The starting design is a 90-residue helical minibinder that rests its second and third helices against a mostly helical patch of an HD domain-containing protein from Micromonospora sp. KC213.

Target sequence: MSWSGTITASCSCWGTGTRRATLTRVDRALLDRALTDTAQVRPLSENIAALLREVSAPPRLAAHLRAVHDVAWQLTEAIVTMYPALRFDREEVLFGAATHDIGKTIHIAELSQPGVRHEQAGYELLIESGVEQRLARFAANHGTWTMPDISTEDLLVSLADKIWKAKRVPDLEDRIIQRICDITGESRWQVFMNLDGLLDRIARGADARLAFQNRYPVA

Starting binder sequence: SDEEDAGLSPGERAKKRAIEALIRRGNSLIRFNGFIQRSAAKTKKKAEENDGDEEVEKEIAAQTAEIAESIRVLPAMTPQLIEDTKEVLA

Backbone model:
């Protein structure tokens, strides 16, 4: 199921003291470049790109979300190919990866500093923009993967958010391995080797993704 | 990076790639050993918590067999790492 992009034009409640008169055509041009630059990463769907323009996402955030989305694309493409019996909504994972940090539009300092305030703010921003709760949840939950009713889609969004910078998280990876084993019946060591090889291959692109992100300013 | 590679001879690029491949193979081996150890710890905890439930005992036996198979393949990965190291050092 793909998100249809029913974004309301009347989101005037976004005023958070940024002094709208200080935004320039340069900032909008940089956001547009961050969303359309095809040198390193795949484009977002037009609906998500429109959403990021509507909320006036910082150019650095747009580049970051594209980088994580590109990792989610590679990850899910390979998993669908290797393990077609594993049922999950690929478009949901791609949406989650592309929007998980959208609340950093409101809490801009969290682009460069640790913090979790963007999680609830991102969820609320997506709900206010007309996104259903199911798709908006990744903004709130991408930093954790230990809850008992976690979905495969939740695990995959969180994994993409670690691998884009080559970060390995054994507990998260083991949970995905177990899901694959439970469905396919393949041995745990075979699934480990396949997933580990996939993550290692994707991680080799981490420096290029960081360079892409660093081409775009926070403001 | 492409910029760093541009300053290297073909032989230097080949050696750089061989070293990078060796590091990746070593890291994969370390992660696989960690996976075996985490699997063994999980199985041990399940056995300690089990109160004689036959379904749990079957599950522990299957997990133990899987761990044993993982340990069995581990030595096959080590000779390749040694050969790759020799190639880099030549």
């Amino acid at each position: 199921m793909s998100w249809s992009g029913t974004i309301t034009a009347s989101c005037s409640c976004w005023g958070t003291g940024t002094r709208r008169a200080t935004l320039t055509r340069v900032d909008r041009a940089l956001l547009d470049r961050a969303l359309t630059d095809t040198a390193q990463v795949r484009p977002l769907s037009e609906n998500i790109a429109a959403l990021l323009r509507e909320v006036s996402a910082p150019p650095r955030l747009a580049a970051h979300l594209r980088a994580v989305h590109d990792v989610a694309w590679q990850l899910t493409e390979a998993i669908v190919t290797m393990y077609p019996a594993l049922r999950f909504d690929r478009e949901e994972v791609l949406f989650g990866a592309a929007t998980h940090d959208i609340g950093k539009t409101i809490h801009i300092a969290e682009l460069s500093q640790p913090g979790v305030r963007h999680e609830q703010a991102g969820y609320e921003l997506l709900i206010e923009s007309g996104v259903e709760q199911r798709l908006a949840r990744f903004a709130a939950n991408h930093g954790t993967w230990t809850m008992p009713d976690i979905s495969t889609e939740d695990l995959l969004v969180s994994l993409a958010d670690k691998i884009w910078k080559a970060k390995r998280v054994p507990d998260l990876e083991d949970r995905i391995i177990q899901r694959i084993c439970d469905i396919t019946g393949e041995s745990r060591w075979q699934v480990f080797m396949n997933l580990d090889g996939l993550l290692d291959r994707i991680a080799r692109g981490a420096d290029a993704r960081l360079a892409f992100q660093n081409r775009y300013p926070v403001a | 990076s492409d910029e760093e590679d541009a300053g290297l001879s073909p032989g230097e690029r080949a050696k750089k790639r061989a070293i990078e491949a060796l590091i990746r193979r070593g890291n994969s081996l370390i992660r696989f050993n960690g996976f075996i150890q985490r699997s063994a710890a999980k199985t041990k905890k399940k056995a300690e918590e089990n109160d004689g439930d036959e379904e749990v005992e079957k599950e522990i036996a299957a997990q133990t067999a899987e761990i044993a198979e993982s340990i069995r393949v581990l030595p096959a990965m080590t000779p390749q790492l040694i050969e790759d190291t020799k190639e880099v050092l030549a």

All structures and binding outcomes here are computational estimates, and none has been measured.

Binder helix 2 supplies most of the interface. Its F32 lies against target W189, F192 and M193, and its F35 against target D174, I177, R188 and F192. On either side of these rings, binder R31 forms salt bridges with target D196 and D200, and binder R38 pairs with target D174. From helix 3, binder E66, E69 and M77 reach target R188, W189 and M193, respectively. Each design edits the best sequence so far, called the parent sequence.

The first design combines F32→Y and E69→D, and predicted binding is essentially unchanged. The tyrosine meets target W189, F192 and M193 as the phenylalanine does, while the shorter aspartate loses hold of W189. Binder F35 and I36 pick up contact with W189, but binder S28 and S39 lose their hydrogen bonds to target D196 and R188. These shifts may offset one another, and neither edit is kept.

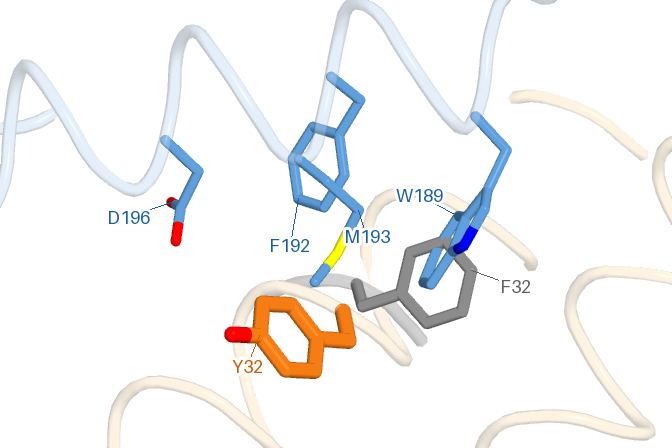
F32→Y beside target W189, F192, M193 and D196, with the old side chain in gray, the new one in orange and target residues in blue. Here and below, any dashes link polar atoms that lie close in one sampled model; a bond that most other predictions lack is treated as absent in the text.

With R31→H and R38→K, the design ranks far lower. In the parent sequence, these helix 2 arginines reach target D196, D200 and D174. Histidine is shorter and mostly neutral, and lysine keeps the charge without arginine's broad hydrogen-bonding tip. Weaker pairing with the aspartates is plausible, but the variant cannot be placed reliably, so its contacts are unknown.

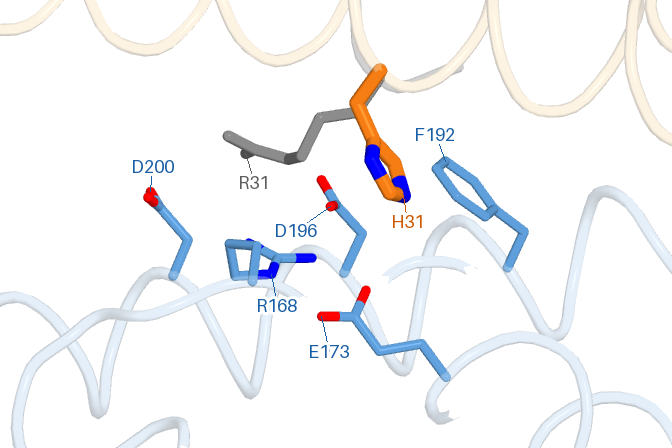
R31→H overlaid on the parent pose, near target R168, D196 and D200.

Pairing R31→K with R38→E is predicted to weaken binding greatly. Binder position 31 stays positive, but position 38 now carries an acid where arginine had paired with target D174. Repulsion there could contribute, as could lysine's shorter reach. No dependable binding arrangement emerges to settle the question.

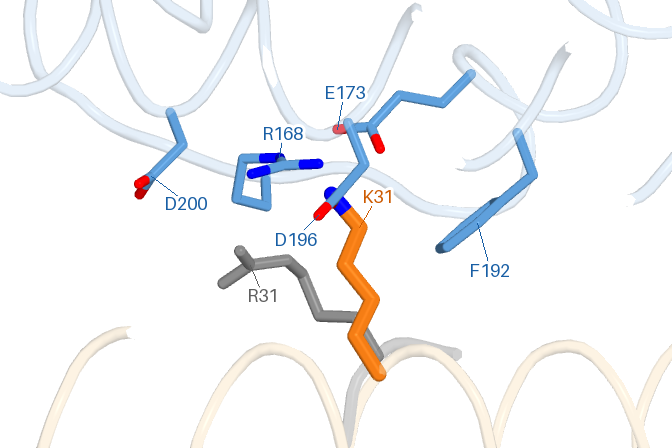
R31→K superimposed on the parent pose, with target R168, F192, D196 and D200.

The design carrying R24→I and R31→E underperforms by a wide margin in silico. Isoleucine removes a positive charge close to target R204, which might seem helpful, while glutamate brings a negative charge to the position facing target D196 and D200. That mismatch may outweigh any relief, although the binder's placement is uncertain and the edits cannot be judged separately.

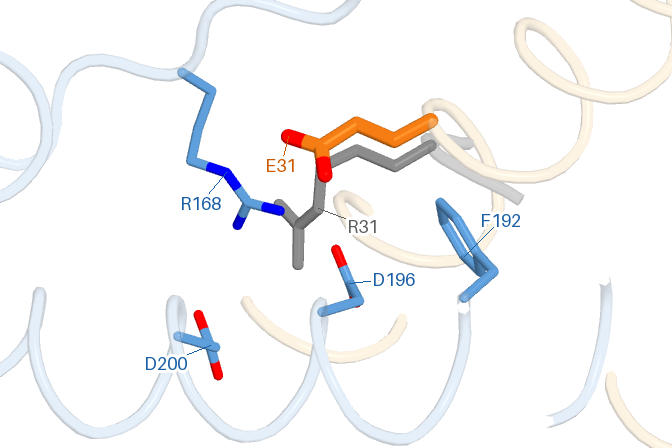
R31→E laid onto the parent pose, among target R168, F192, D196 and D200.

Predicted binding is sharply reduced by R31→Q with K42→N. Binder K42, farther along helix 2, has no stable target partner in the parent sequence. Glutamine at position 31 could donate hydrogen bonds but offers the target aspartates no countercharge. Both edits remove positive charge, a possible cause that the unresolved pose cannot confirm.

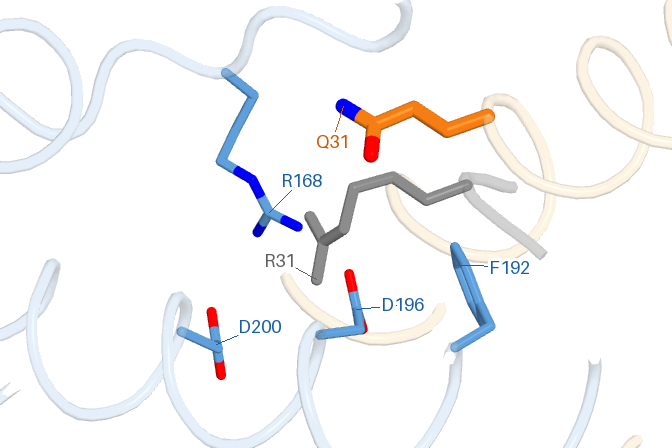
R31→Q in the frame of the parent pose, alongside target R168, D196 and D200.

Next come R31→V and F32→K, which together rank lower than the parent sequence. Valine touches target F192 but gives up the salt bridges. Lysine lies along target W189, F192 and M193 and makes its own salt bridge to D196, perhaps partly replacing the arginine. Meanwhile, binder S28 loses its hydrogen bond to D196, and binder F35 shifts from target D174 and I177 toward W189.

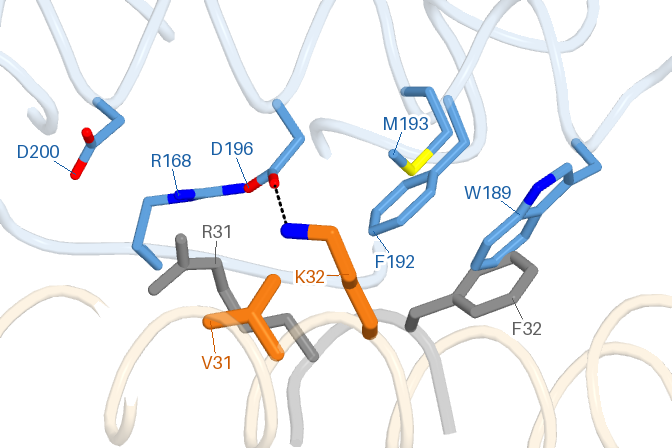
R31→V and F32→K with target R168, W189, F192, M193, D196 and D200.

On its own, M77→L leaves predicted binding about the same. The methionine on binder helix 3 reaches target M193, whereas the shorter, branched leucine makes no lasting contact. This peripheral interaction therefore seems to contribute little. The starting design remains the parent sequence.

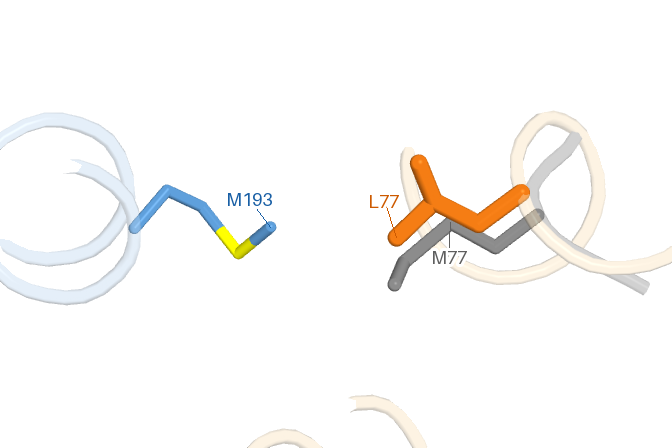
M77→L shown with target M193.

A design with R31→E and E66→S is predicted to bind much more weakly. The binder adopts a different pose in which neither new residue steadily engages the target. Gone are the salt bridges from position 31 and the hydrogen bond from binder E66 to the backbone of target R188. Losing polar attachments on both helices may explain the move.

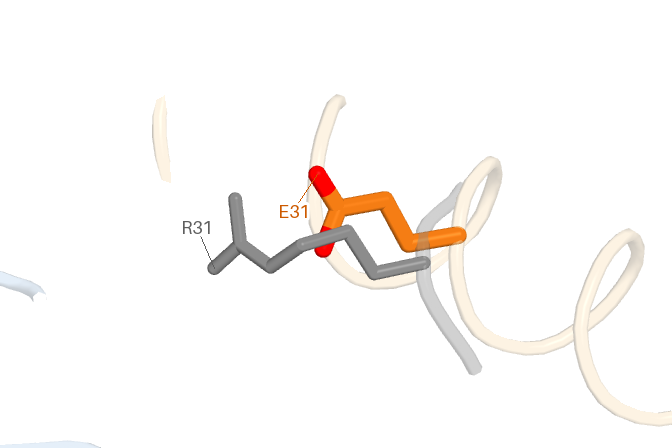
R31→E with the parent binder laid onto the new pose, and no target residue close enough to draw.

The edits R31→H and R38→L produce a large drop in rank. Leucine could in principle preserve the contact that binder R38 makes with target P170, but it cannot pair with D174, and histidine is an unlikely substitute opposite target D196 and D200. This reading rests on chemistry, since the modelled complex is too uncertain to interpret.

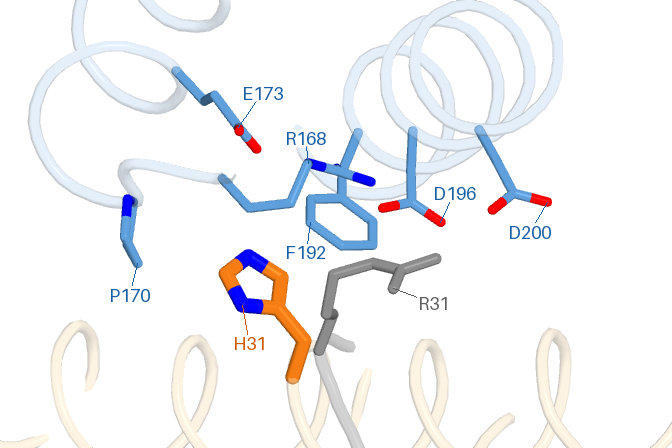
R31→H mapped onto the parent pose, near target R168, P170, D196 and D200.

When F35→T is combined with A76→E, predicted binding is reduced. Threonine hydrogen-bonds to target D174 and R188 but gives up the ring's contact with I177 and F192. Binder S39 also loses its hydrogen bond to R188, while binder R31 gains contact with F192. E76, on binder helix 3, stays clear of the target. The new polar bonds seem a poor exchange for nonpolar coverage.

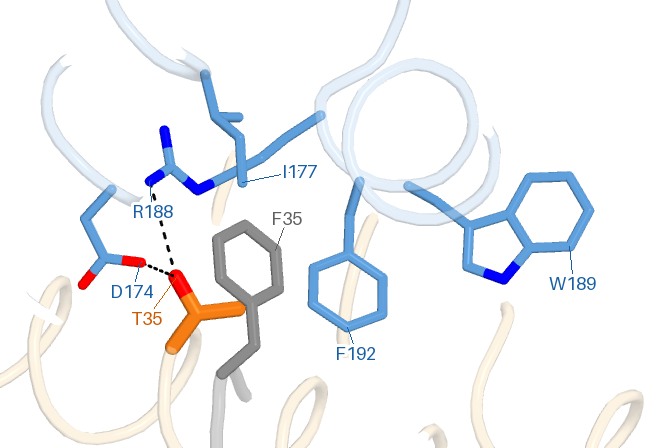
F35→T amid target D174, I177, R188, W189 and F192.

When S28→T is combined with A76→E, predicted binding is improved. Threonine on helix 2 retains serine's hydrogen bond to target D196 and adds contact with target M193, as its extra methyl group would allow. Binder position 76 has no steady partner before or after. The added packing is a reasonable explanation, though neither edit is tested alone. Both enter the parent sequence.

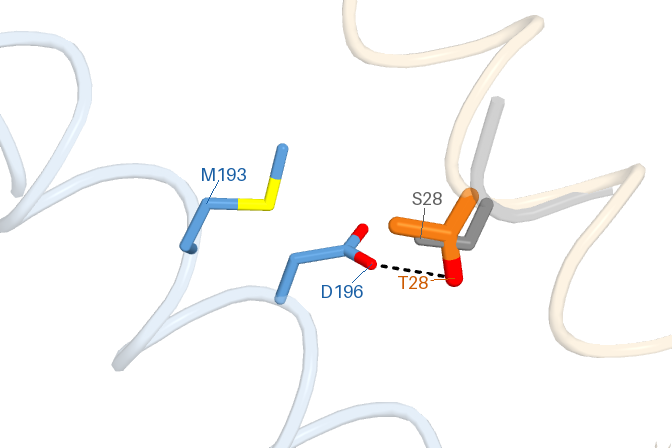
S28→T next to target M193 and D196.

The single edit R31→I ranks far below this new parent sequence. The arginine it replaces pairs with target D196 and lies against target R168 despite their like charges. With isoleucine, the binder has no trustworthy placement. This design isolates position 31 and suggests that a branched hydrocarbon cannot stand in for a long, positive side chain there.

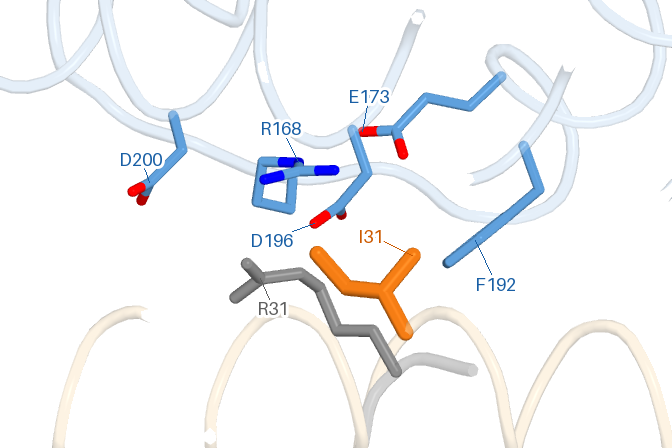
R31→I overlaid on the parent pose, with target R168, E173, F192, D196 and D200.

Together, Q63→D and I67→V outperform the parent sequence in silico. One adds a negative charge to binder helix 3 and the other trims a nonpolar side chain, but neither position consistently touches the target before or after. Binder S39 even loses its hydrogen bond to target R188. The contacts do not explain the gain, and both edits are carried forward.

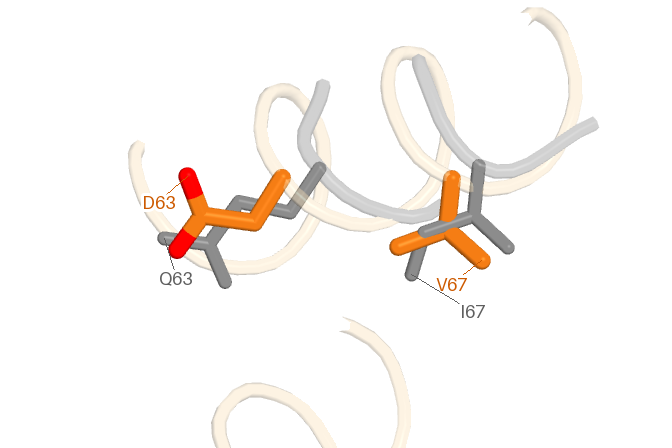
Q63→D and I67→V, with no target residue near enough to be shown.

F35→Y with E66→D makes no appreciable difference to predicted binding. Tyrosine keeps the ring against target D174, I177 and F192, though not R188. Aspartate stays beside R188 and forms a salt bridge with it, giving up the backbone hydrogen bond and the contact with target S187. These conservative edits appear tolerated as a pair, but they are not adopted.

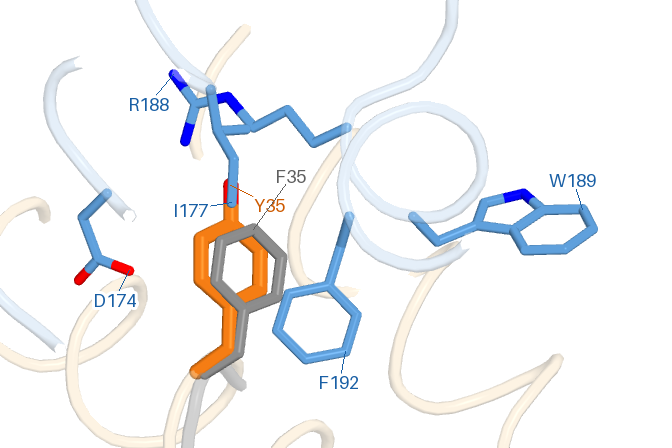
F35→Y surrounded by target D174, I177, R188, W189 and F192.

With P75→A alone, the design is predicted to bind more tightly. Neither residue has a stable contact with the target. Proline lacks the backbone amide hydrogen that a regular helix needs, so alanine may help binder helix 3 hold its shape, an inference the contacts cannot verify. The edit joins the parent sequence.

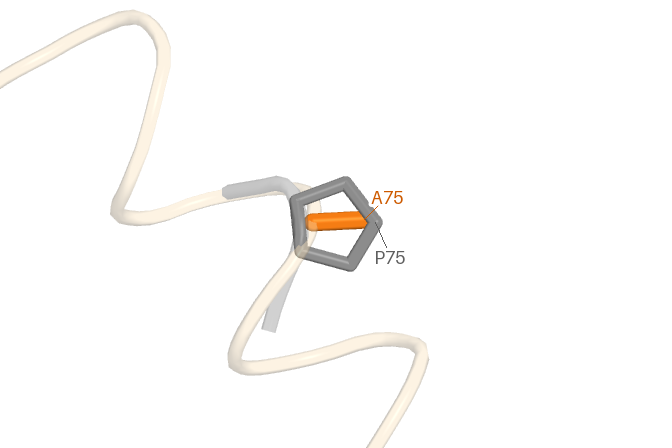
P75→A on the binder, with no target residue within drawing range.

Introducing F32→S and E66→L greatly reduces predicted binding. Serine still touches target W189 and F192 but no longer reaches M193. Leucine remains against target R188 without glutamate's hydrogen bond to its backbone. Binder F35 and I36 gain contact with W189, while F35 leaves target I177. A poorly filled hydrophobic center and the lost polar attachment may both contribute.

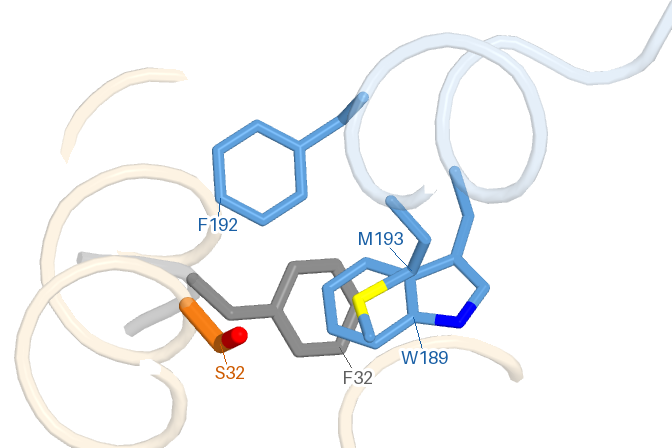
F32→S facing target W189, F192 and M193.

The combination of F35→H and E66→F ranks lower. Histidine retains contact with target D174, I177 and F192 and adds a hydrogen bond to D174. Phenylalanine lies against target R188 and W189 but cannot hydrogen-bond to the backbone, and binder R31 loses its salt bridge to target D200. The cost could come from those losses or from the smaller, more polar ring at position 35.

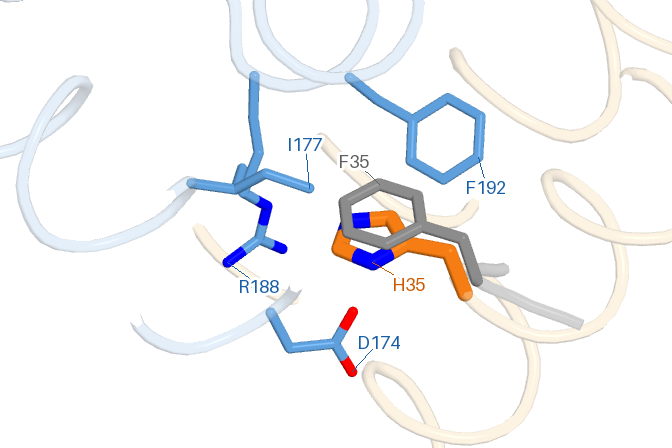
F35→H beside target D174, I177, R188 and F192.

Editing helix 3 with V73→N and M77→I is predicted to weaken binding. Binder V73 rests on target W189 in the parent sequence, and asparagine keeps that contact with a polar amide. Isoleucine only grazes target M193, although binder T28 regains contact with it. Since the earlier M77→L is neutral, a poorer match to the tryptophan is a plausible cause, but the pairing leaves this open.

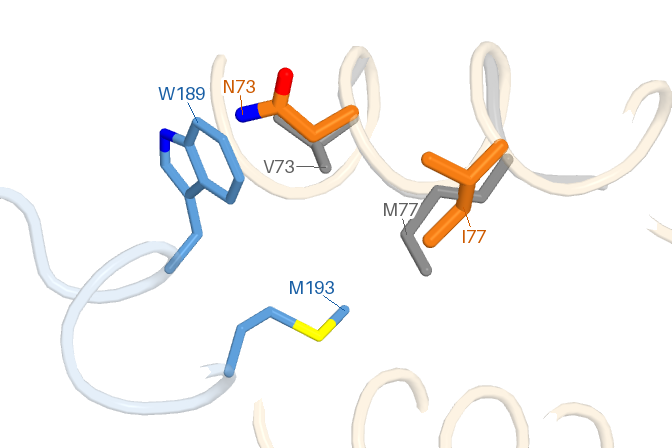
V73→N and M77→I opposite target W189 and M193.

The best design overall is the parent sequence produced by P75→A, which also carries S28→T, Q63→D, I67→V and A76→E. It ranks far higher than the starting design, and its interface is predicted with confidence.

Final binder sequence: SDEEDAGLSPGERAKKRAIEALIRRGNTLIRFNGFIQRSAAKTKKKAEENDGDEEVEKEIAADTAEVAESIRVLAEMTPQLIEDTKEVLA

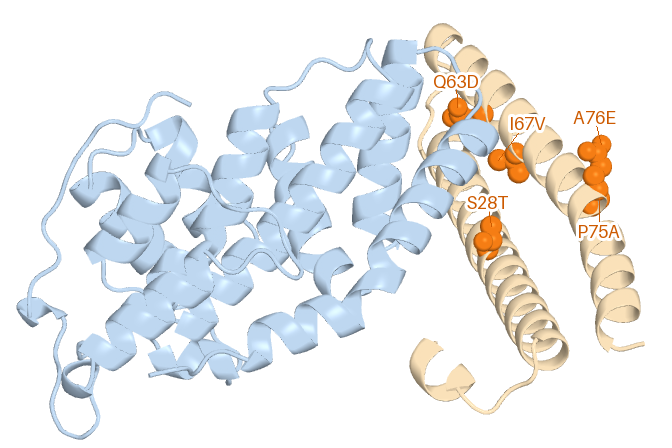
The final complex, with the target in pale blue, the binder in pale orange and side chains that differ from the start as orange spheres.

Against this target, the predictions favor an aromatic center flanked by arginines on binder helix 2. Binder F32 covers target W189, F192 and M193, and binder F35 extends that coverage to I177. Tyrosine appears tolerated at either position, while designs with small, charged or more polar replacements rank lower, always alongside another edit. Binder R31, facing target D196 and D200, has the strongest support, because every design that replaces it underperforms. Binder R38 opposite target D174 also looks worth keeping, though it is never edited apart from R31.

Around that center, the predictions are consistent with an acid at binder position 66 beside target R188, a nonpolar residue at 73 against target W189, and some latitude at 77. Threonine suits binder position 28, although its contacts do not persist in the final model. Predicted gains also come from helix 3 positions away from the target, most clearly alanine in place of proline at 75. The changes to avoid are removing or reversing the positive charges that face the target's aspartates, and giving up the central phenyl rings for extra polar bonds.